# Designing a Minibinder for a Ricin B Lectin Domain-Containing Protein

The target is a Ricin B lectin domain-containing protein from Roseimaritima, and the sequence shown may be one domain of it.

Target sequence: MRIVILCPDGEHYVGAQENGLLYAQPTSARCWEKFQLEELSDGRFALKTIECHPLPNQYVRAEAGGGGNLIADRTQPDEHEKFTLESLPEGRLAIRTVNDLYWRADQSGGGALDCGATVPDAWEAFTIQLV

Starting binder, a minibinder: MSPRERAREQAENATEEEIREELDRLAEAIERMDEVELANLMAFLLHLYLLVKNKFSPELSERVAEVFGEATRQYERERERRRQ

The structures and outcomes here are all computed: designs are ranked by how well their interfaces are predicted to hold, not by measured affinity.

## Helix 4 and the target's last strand

Does replacing serine 2 with glutamine and threonine 72 with leucine compromise binding relative to the working design?

Prediction: Yes, and by a wide margin; the working design stays as it was. Ser2, in a loop, only comes near the target's Ser87. Thr72, on helix 4, does more: it touches the target's Gln129, and its side chain hydrogen-bonds to the backbone of Leu130. Leucine has no hydroxyl to make that bond, which may be part of the problem. The two replacements came together, though, and the variant has no reliable modelled pose from which to read new contacts.

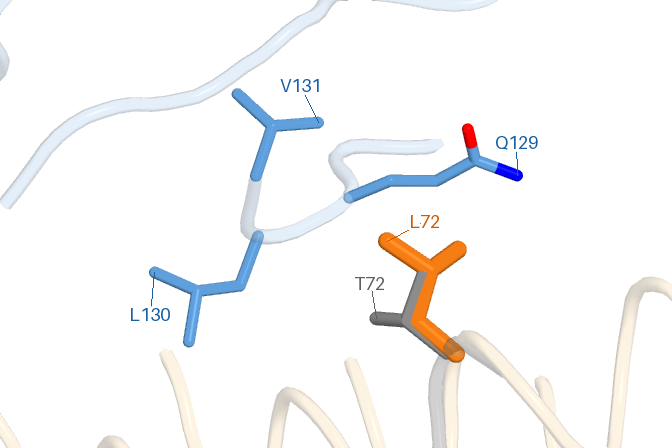
Threonine 72 to leucine, laid onto the earlier design's pose, near the target's Gln129, Leu130 and Val131; the old side chain is gray, the new one orange and the target's residues blue. In every panel, a dashed line is a polar contact in that particular model; a bond that most other predictions lack is treated as absent in the text.

Thinking about tyrosine 75 to phenylalanine, also on helix 4. Worth it?

Prediction: Probably, yes. A plain gain in binding is predicted, and Phe75 joins the working design. Tyr75 rests against the target's Thr127. Phe75 keeps that contact and adds Leu6 and Gln129. The replacement removes only a hydroxyl, so the likely reason is that a purely greasy ring suits this spot better than one carrying a polar group.

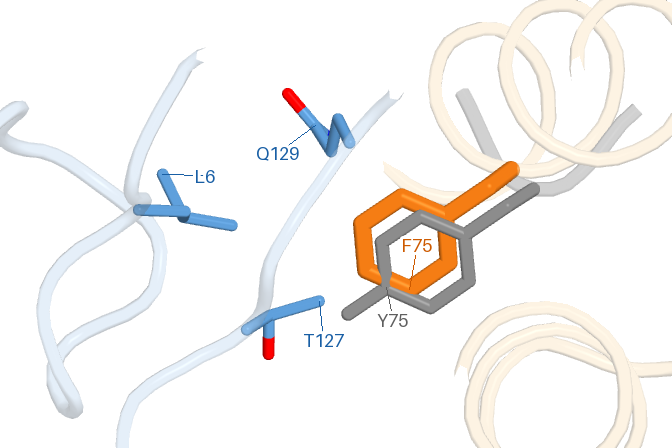
Tyrosine 75 to phenylalanine, beside the target's Leu6, Thr127 and Gln129.

## The middle of helix 3

Does histidine 47 to methionine improve or worsen binding to the target?

Prediction: Neither; it looks neutral, and His47 stays. In the working design His47 makes only light contact with the target's Leu85, Ser87 and Leu93. Met47 sits more firmly against Leu85, Glu86 and Leu93. Elsewhere, the backbone of the binder's Arg4 gains a hydrogen bond to Ser87, but Arg4 also ends up close to the target's Arg96. That pairing of like charges may offset what methionine adds.

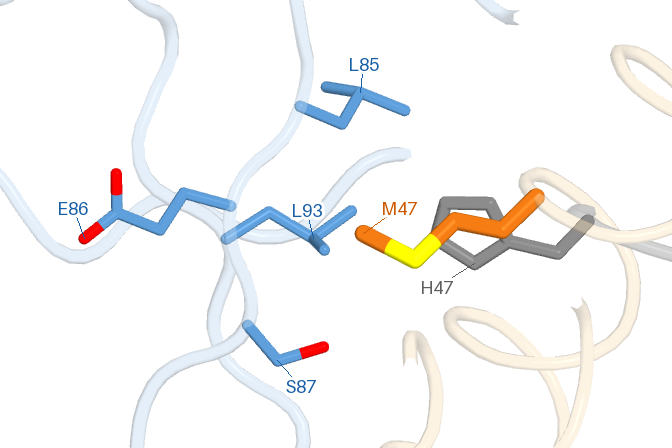
Histidine 47 to methionine, with the target's Leu85, Glu86, Ser87 and Leu93.

If methionine 42 to glutamine went into the binder, would the complex be more or less stable?

Prediction: Less stable, so Met42 is kept. Met42 lies on helix 3, loosely against the target's Thr127, Ile128 and Gln129. Gln42 gains a hydrogen bond to Gln129 and packs against it, yet the binder's Phe75 loses its contacts with Thr127 and Gln129. One new polar bond apparently doesn't repay the loss of greasy contact around it.

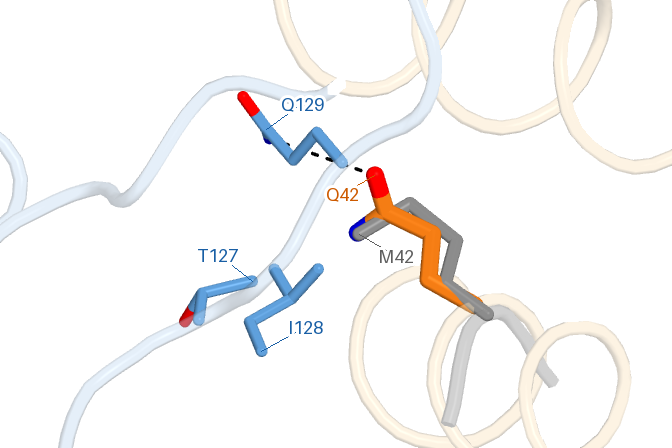
Methionine 42 to glutamine, near the target's Thr127, Ile128 and Gln129.

## Across helices 4 and 3

What do threonine 72 to alanine and phenylalanine 75 to methionine, made together, do to the interaction with the target?

Prediction: They loosen it severely, and neither is carried forward. Thr72 supplies the hydrogen bond to the backbone of Leu130, and Phe75 covers the target's Leu6, Thr127 and Gln129. Alanine cannot make that side-chain bond, and methionine gives up the aromatic ring. Either loss could matter; this round cannot separate them, and no dependable pose emerges to help.

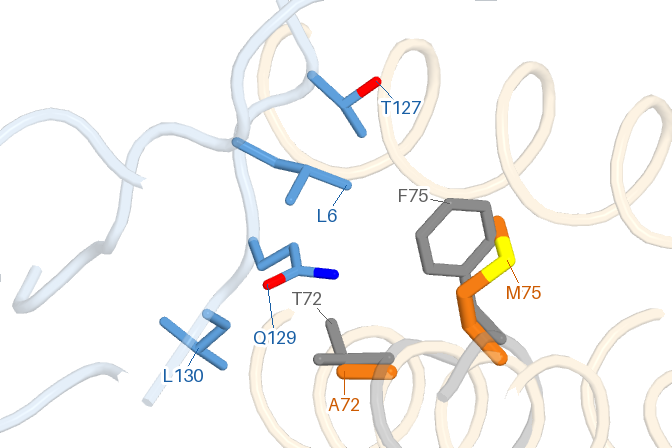
Phenylalanine 75 to methionine and threonine 72 to alanine, laid onto the earlier design's pose, with the target's Leu6, Thr127, Gln129 and Leu130.

Is the alanine 39 to isoleucine variant worth pursuing for binding?

Prediction: Not for binding; it is expected to be unchanged, and Ala39 remains. Ala39, on helix 3, sits against the target's Gly91. Ile39 reaches Arg92 as well, and Met42 gains contact with Gln129. Against that, Asn40 loses its packing on Gly91, Phe75 its contact with Thr127, and Glu76 its hydrogen bond to Gln129. The extra bulk seems to buy contact in one place at the expense of others.

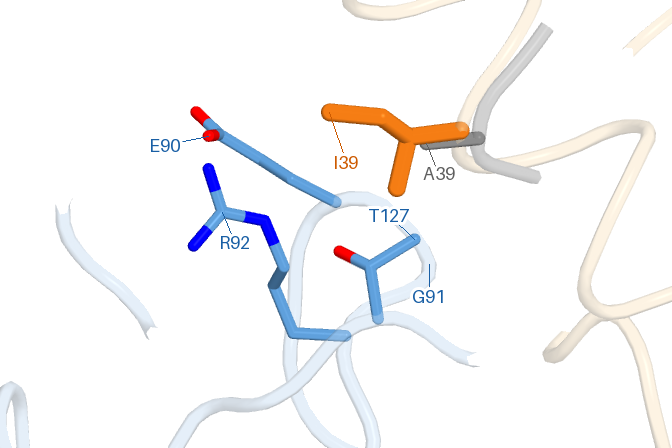
Alanine 39 to isoleucine, with the target's Glu90, Gly91, Arg92 and Thr127.

Do alanine 39 to proline and glutamate 76 to leucine, made together, compromise binding?

Prediction: Yes, heavily, and the working design is unchanged. Pro39 only grazes the target's Glu90 and Gly91. Leu76, on helix 4, loses Glu76's hydrogen bond to Gln129. Val36 and Phe75 also lose contacts, while Arg4, Met42 and His47 gain some. Proline fits poorly inside a helix, which is a plausible cause, but the pairing leaves the blame unassigned.

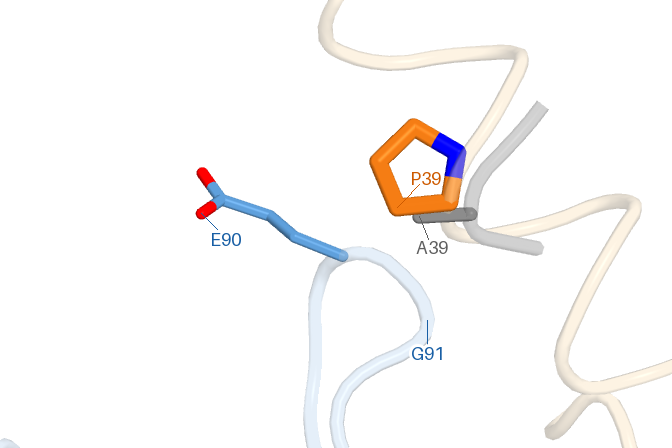
Alanine 39 to proline, near the target's Glu90 and Gly91.

Thinking about alanine 43 to glutamate for the binder. Worth it?

Prediction: Probably not; binding is predicted to fall sharply, and Ala43 stays. This helix 3 alanine packs on the target's Gly91. Glutamate is both larger and charged, so it probably cannot occupy the same close space. With no trustworthy pose for the variant, that remains an inference from the old contact alone.

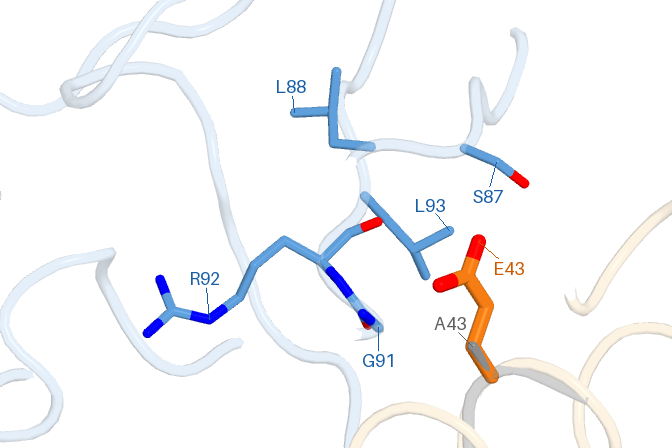
Alanine 43 to glutamate, laid onto the earlier design's pose, with the target's Ser87, Leu88, Gly91, Arg92 and Leu93.

## The arginine end of helix 4

Does arginine 83 to lysine improve or worsen binding to the target?

Prediction: Neither; it looks neutral, and the working design keeps arginine. Arg83 forms a salt bridge with the target's Glu11. Lys83 forms one too, and packs against the same residue. Both side chains are long and positively charged, which is probably what counts here.

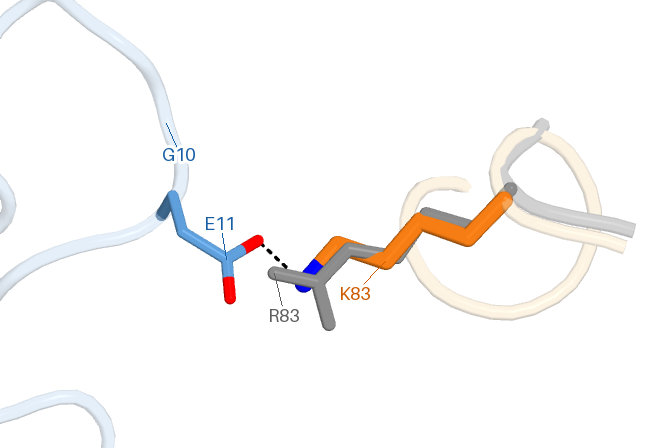
Arginine 83 to lysine, beside the target's Gly10 and Glu11.

If arginine 79 to glutamate went into the binder, would the complex be more or less stable?

Prediction: Less stable, and the arginine is retained. Arg79 lies against the target's Leu6 and hydrogen-bonds to Tyr13 and to the backbone of Gly10. Glu79 keeps only packing on Gly10. Nearby, Phe75 loses Thr127, Glu76 loses its bond to Gln129, and Arg83 loses its salt bridge with Glu11. A negative charge is a likely misfit next to the target's own Glu11.

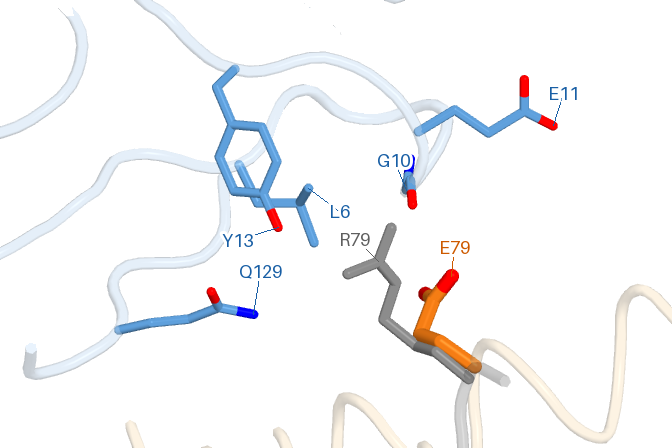
Arginine 79 to glutamate, with the target's Leu6, Gly10, Glu11, Tyr13 and Gln129.

## Where helices 3 and 4 share the strands

What do lysine 53 to isoleucine and phenylalanine 68 to tyrosine, made together, do to the interaction?

Prediction: They loosen it greatly, and both originals stay. Lys53, on helix 3, is only loosely near the target's Glu39. Phe68, on helix 4, packs on Met1, Gln129 and Leu130. Tyrosine would bring a hydroxyl into that largely greasy contact, a possible cost. The variant's placement is too uncertain to test the idea, and neither replacement was tried alone.

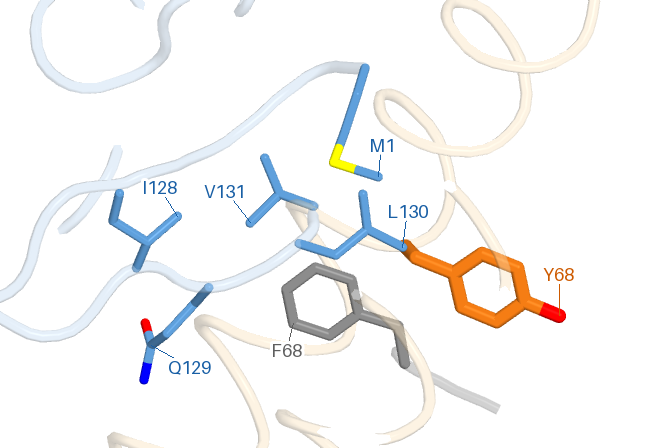
Phenylalanine 68 to tyrosine, laid onto the earlier design's pose, with the target's Met1, Ile128, Gln129, Leu130 and Val131.

Is the variant with alanine 39 to valine and methionine 42 to arginine worth pursuing for binding?

Prediction: No, it is expected to bind far worse, and it is set aside. Ala39 packs on the target's Gly91, and Met42 lies near Thr127, Ile128 and Gln129. Isoleucine at 39 was predicted to be tolerated, so suspicion leans toward the long, charged arginine at 42. The pair was never split, however, and its contacts cannot be read with confidence.

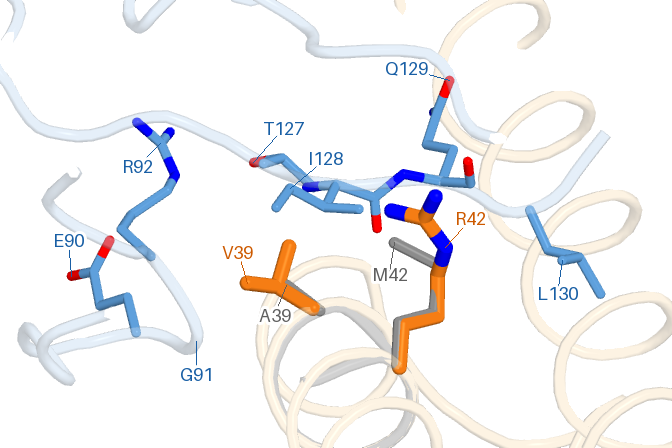
Alanine 39 to valine and methionine 42 to arginine, laid onto the earlier design's pose, near the target's Glu90 to Arg92 and Thr127 to Leu130.

Does methionine 42 to proline compromise binding relative to the working design?

Prediction: Yes, by a large margin, so Met42 stays. Here the whole modelled pose shifts. Pro42 touches the target's Gly91, and His47 finds new partners in Glu39 and Phe45. But Val36 leaves Glu90, Ala39 leaves Gly91, and Asn40 gives up its hydrogen bond to the backbone of Gly91. Proline's habit of disrupting helices is the likely explanation.

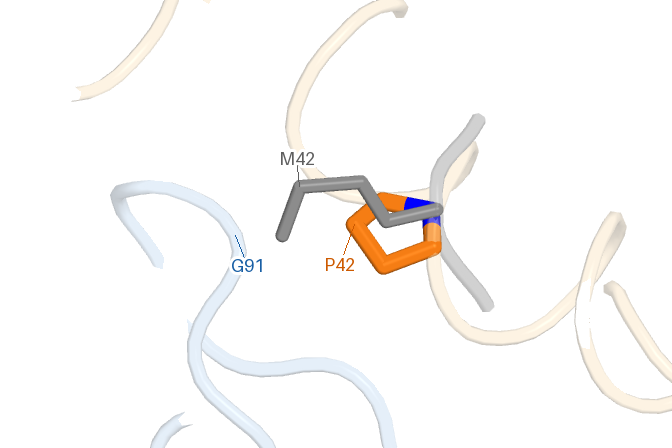
Methionine 42 to proline, with the old binder laid onto the new pose, near the target's Gly91.

## Both ends of the helix 3 contact

Thinking about leucine 50 to glutamine for the binder. Worth it?

Prediction: Probably not; a large fall in binding is predicted, and leucine is kept. Leu50 packs on the target's Glu39. Gln50 does the same and also touches Phe45. Further off, Asn40 loses its packing on Gly91 and Arg83 its salt bridge with Glu11. A polar amide may suit the area around Phe45 poorly, but the contacts do not fully account for so large a drop.

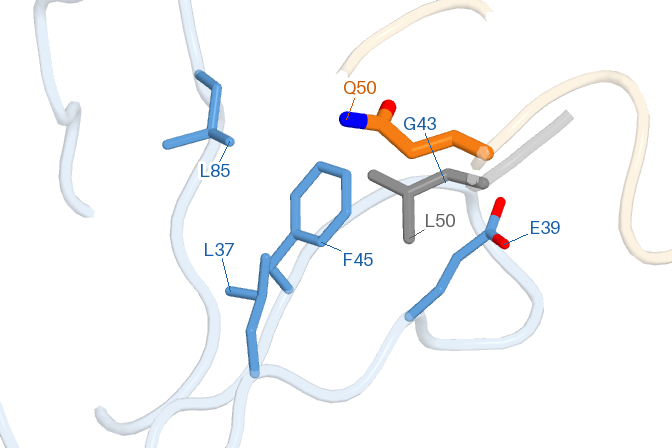
Leucine 50 to glutamine, with the target's Leu37, Glu39, Gly43, Phe45 and Leu85.

Do valine 36 to histidine and glycine 69 to valine, made together, improve or worsen binding?

Prediction: They worsen it, strongly, and neither is adopted. His36, on helix 3, still packs on the target's Glu90, and Val69, on helix 4, gains contact with Leu130. Meanwhile Ala39 and Asn40 lose their packing on Gly91, and Phe68 comes away from Met1. Added bulk at 69 could be pushing the helices out of place, though nothing here isolates it from the change at 36.

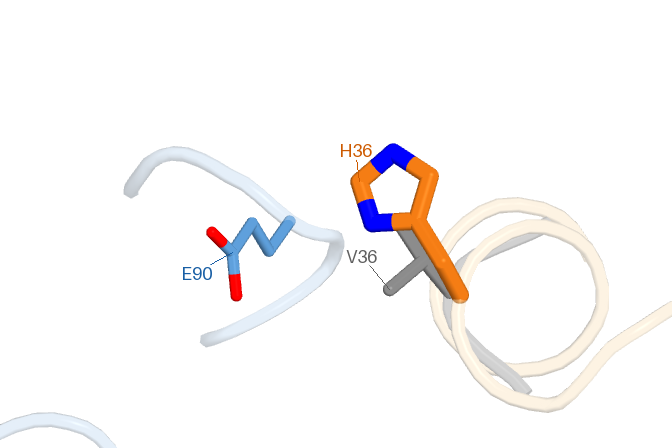
Valine 36 to histidine, beside the target's Glu90.

## Helix 1 joins helix 3

If arginine 4 to glutamate and histidine 47 to methionine went in together, would the complex be more or less stable?

Prediction: More stable, a plain gain, and both enter the working design. Arg4, on helix 1, had only loose contact with the target's Leu85 and Ser87. Glu4 hydrogen-bonds to Ser87 through its backbone and to the backbone of Ser87 through its side chain. Met47 packs on Leu85 and Glu86. Methionine alone was predicted to be neutral, so the gain seems to need the glutamate, perhaps because it removes a positive charge from the neighborhood of Arg96. Glutamate was not tested by itself.

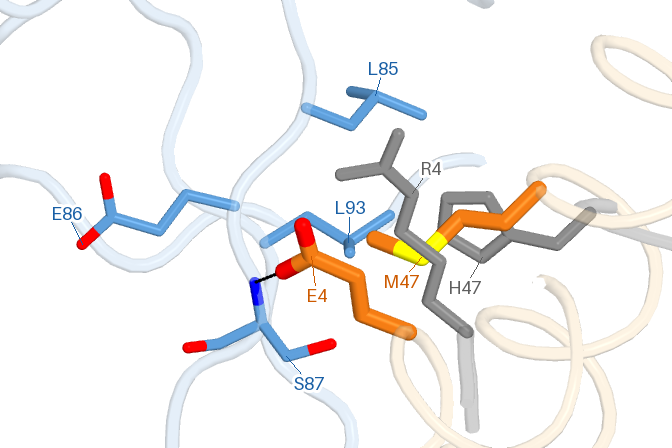
Histidine 47 to methionine and arginine 4 to glutamate, with the target's Leu85, Glu86, Ser87 and Leu93.

What does leucine 51 to phenylalanine do to the interaction with the target?

Prediction: Nothing notable; the interaction is expected to hold, and Leu51 stays. This helix 3 residue has no steady contact with the target, either as leucine or as phenylalanine. A larger side chain that does not reach the target has little chance to change binding directly.

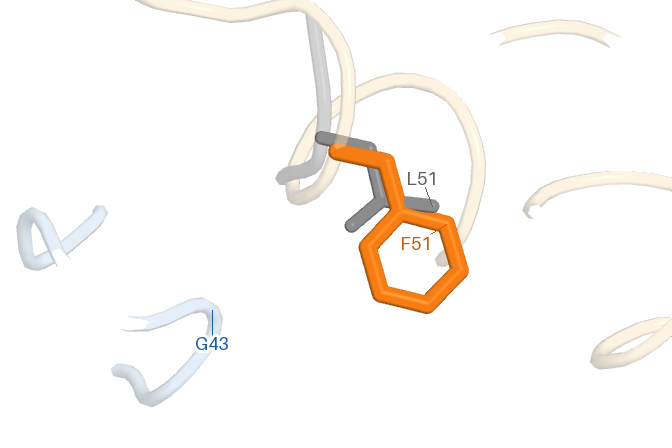
Leucine 51 to phenylalanine, near the target's Gly43.

## Helix 4 again, and the loop after helix 3

Is the threonine 72 to serine variant worth pursuing for binding?

Prediction: Yes, it is expected to bind better, and Ser72 is carried forward. Ser72 keeps Thr72's packing on the target's Gln129 and its hydrogen bond to the backbone of Leu130, and now packs on Leu130 too. Phe75 regains contact with Leu6. Serine retains the hydroxyl while shedding a methyl group, which may let the helix sit more comfortably.

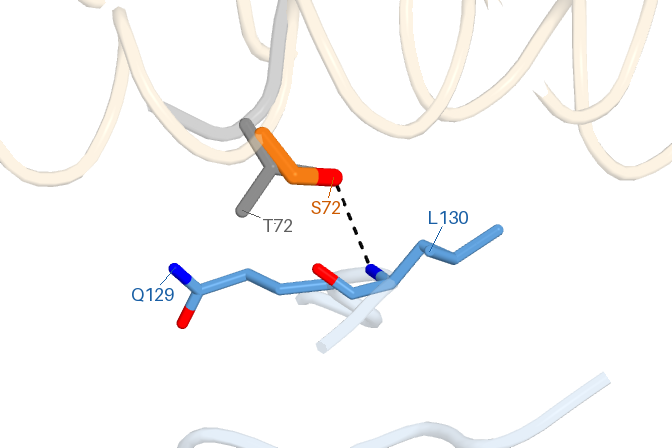
Threonine 72 to serine, with the target's Gln129 and Leu130.

Does asparagine 54 to alanine compromise binding relative to the working design?

Prediction: No, it matches it, and the asparagine is left in place. Asn54, in the loop after helix 3, hydrogen-bonds to the target's Glu39. Ala54 loses that bond and barely meets Glu39, with no predicted penalty. The bond probably contributes little.

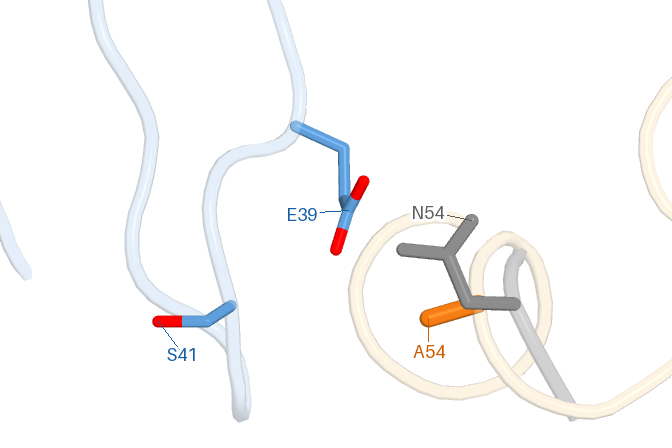
Asparagine 54 to alanine, near the target's Glu39 and Ser41.

## The finished design

The overall best is the working design with Glu4, Met47, Ser72 and Phe75. It is predicted to be far better than the starting binder, with a confidently modelled interface.

Final binder: MSPEERAREQAENATEEEIREELDRLAEAIERMDEVELANLMAFLLMLYLLVKNKFSPELSERVAEVFGEASRQFERERERRRQ

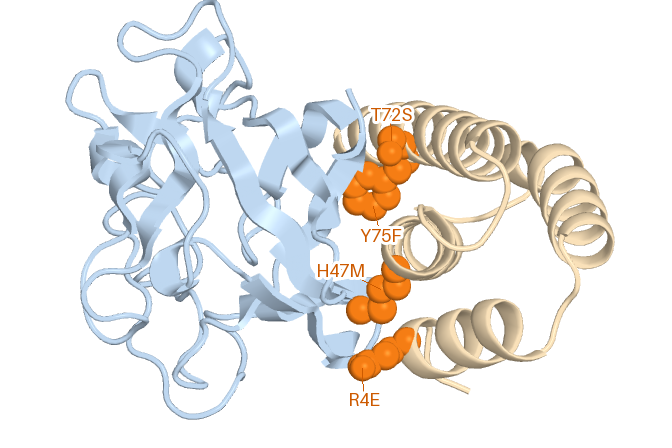
The whole final complex, with the target in pale blue, the binder in pale orange, and the side chains that differ from the start as orange spheres.

## What this target wants from a binder

The predictions favor two helices, 3 and 4, laid across the target's strands, with helix 1 adding a contact at Ser87.

On helix 4, position 75 favors a greasy aromatic ring: phenylalanine is predicted to beat tyrosine, while methionine appeared only in a failing pair. Position 72 favors a small side chain with a hydroxyl, and serine is predicted to beat threonine. Leucine and alanine both did badly there, though always with a partner. Phe68 covers Met1, Gln129 and Leu130, and its one replacement, tyrosine, is likewise clouded by a second change.

At the end of helix 4, the predictions favor positive charge facing Gly10 and Glu11. Lysine serves as well as arginine at 83, while glutamate at 79 is predicted to hurt.

On helix 3, Ala43 favors staying small and uncharged against Gly91. Ala39 tolerates isoleucine, but proline failed there in a pair. Met42 favors an unbranched greasy side chain: glutamine and proline are each predicted to be worse, and arginine failed alongside another change. Leu50 favors staying greasy. Methionine at 47 is predicted to be neutral alone and part of a gain beside Glu4, so the two are best treated as a set.

What to avoid, then, is proline within helix 3, negative charge near Glu11, and polar replacements at 42 and 50. Positions 51 and 54 appear to offer little leverage. A new contact is also no guarantee: several variants gained one and were still predicted to bind worse, because neighboring contacts were lost.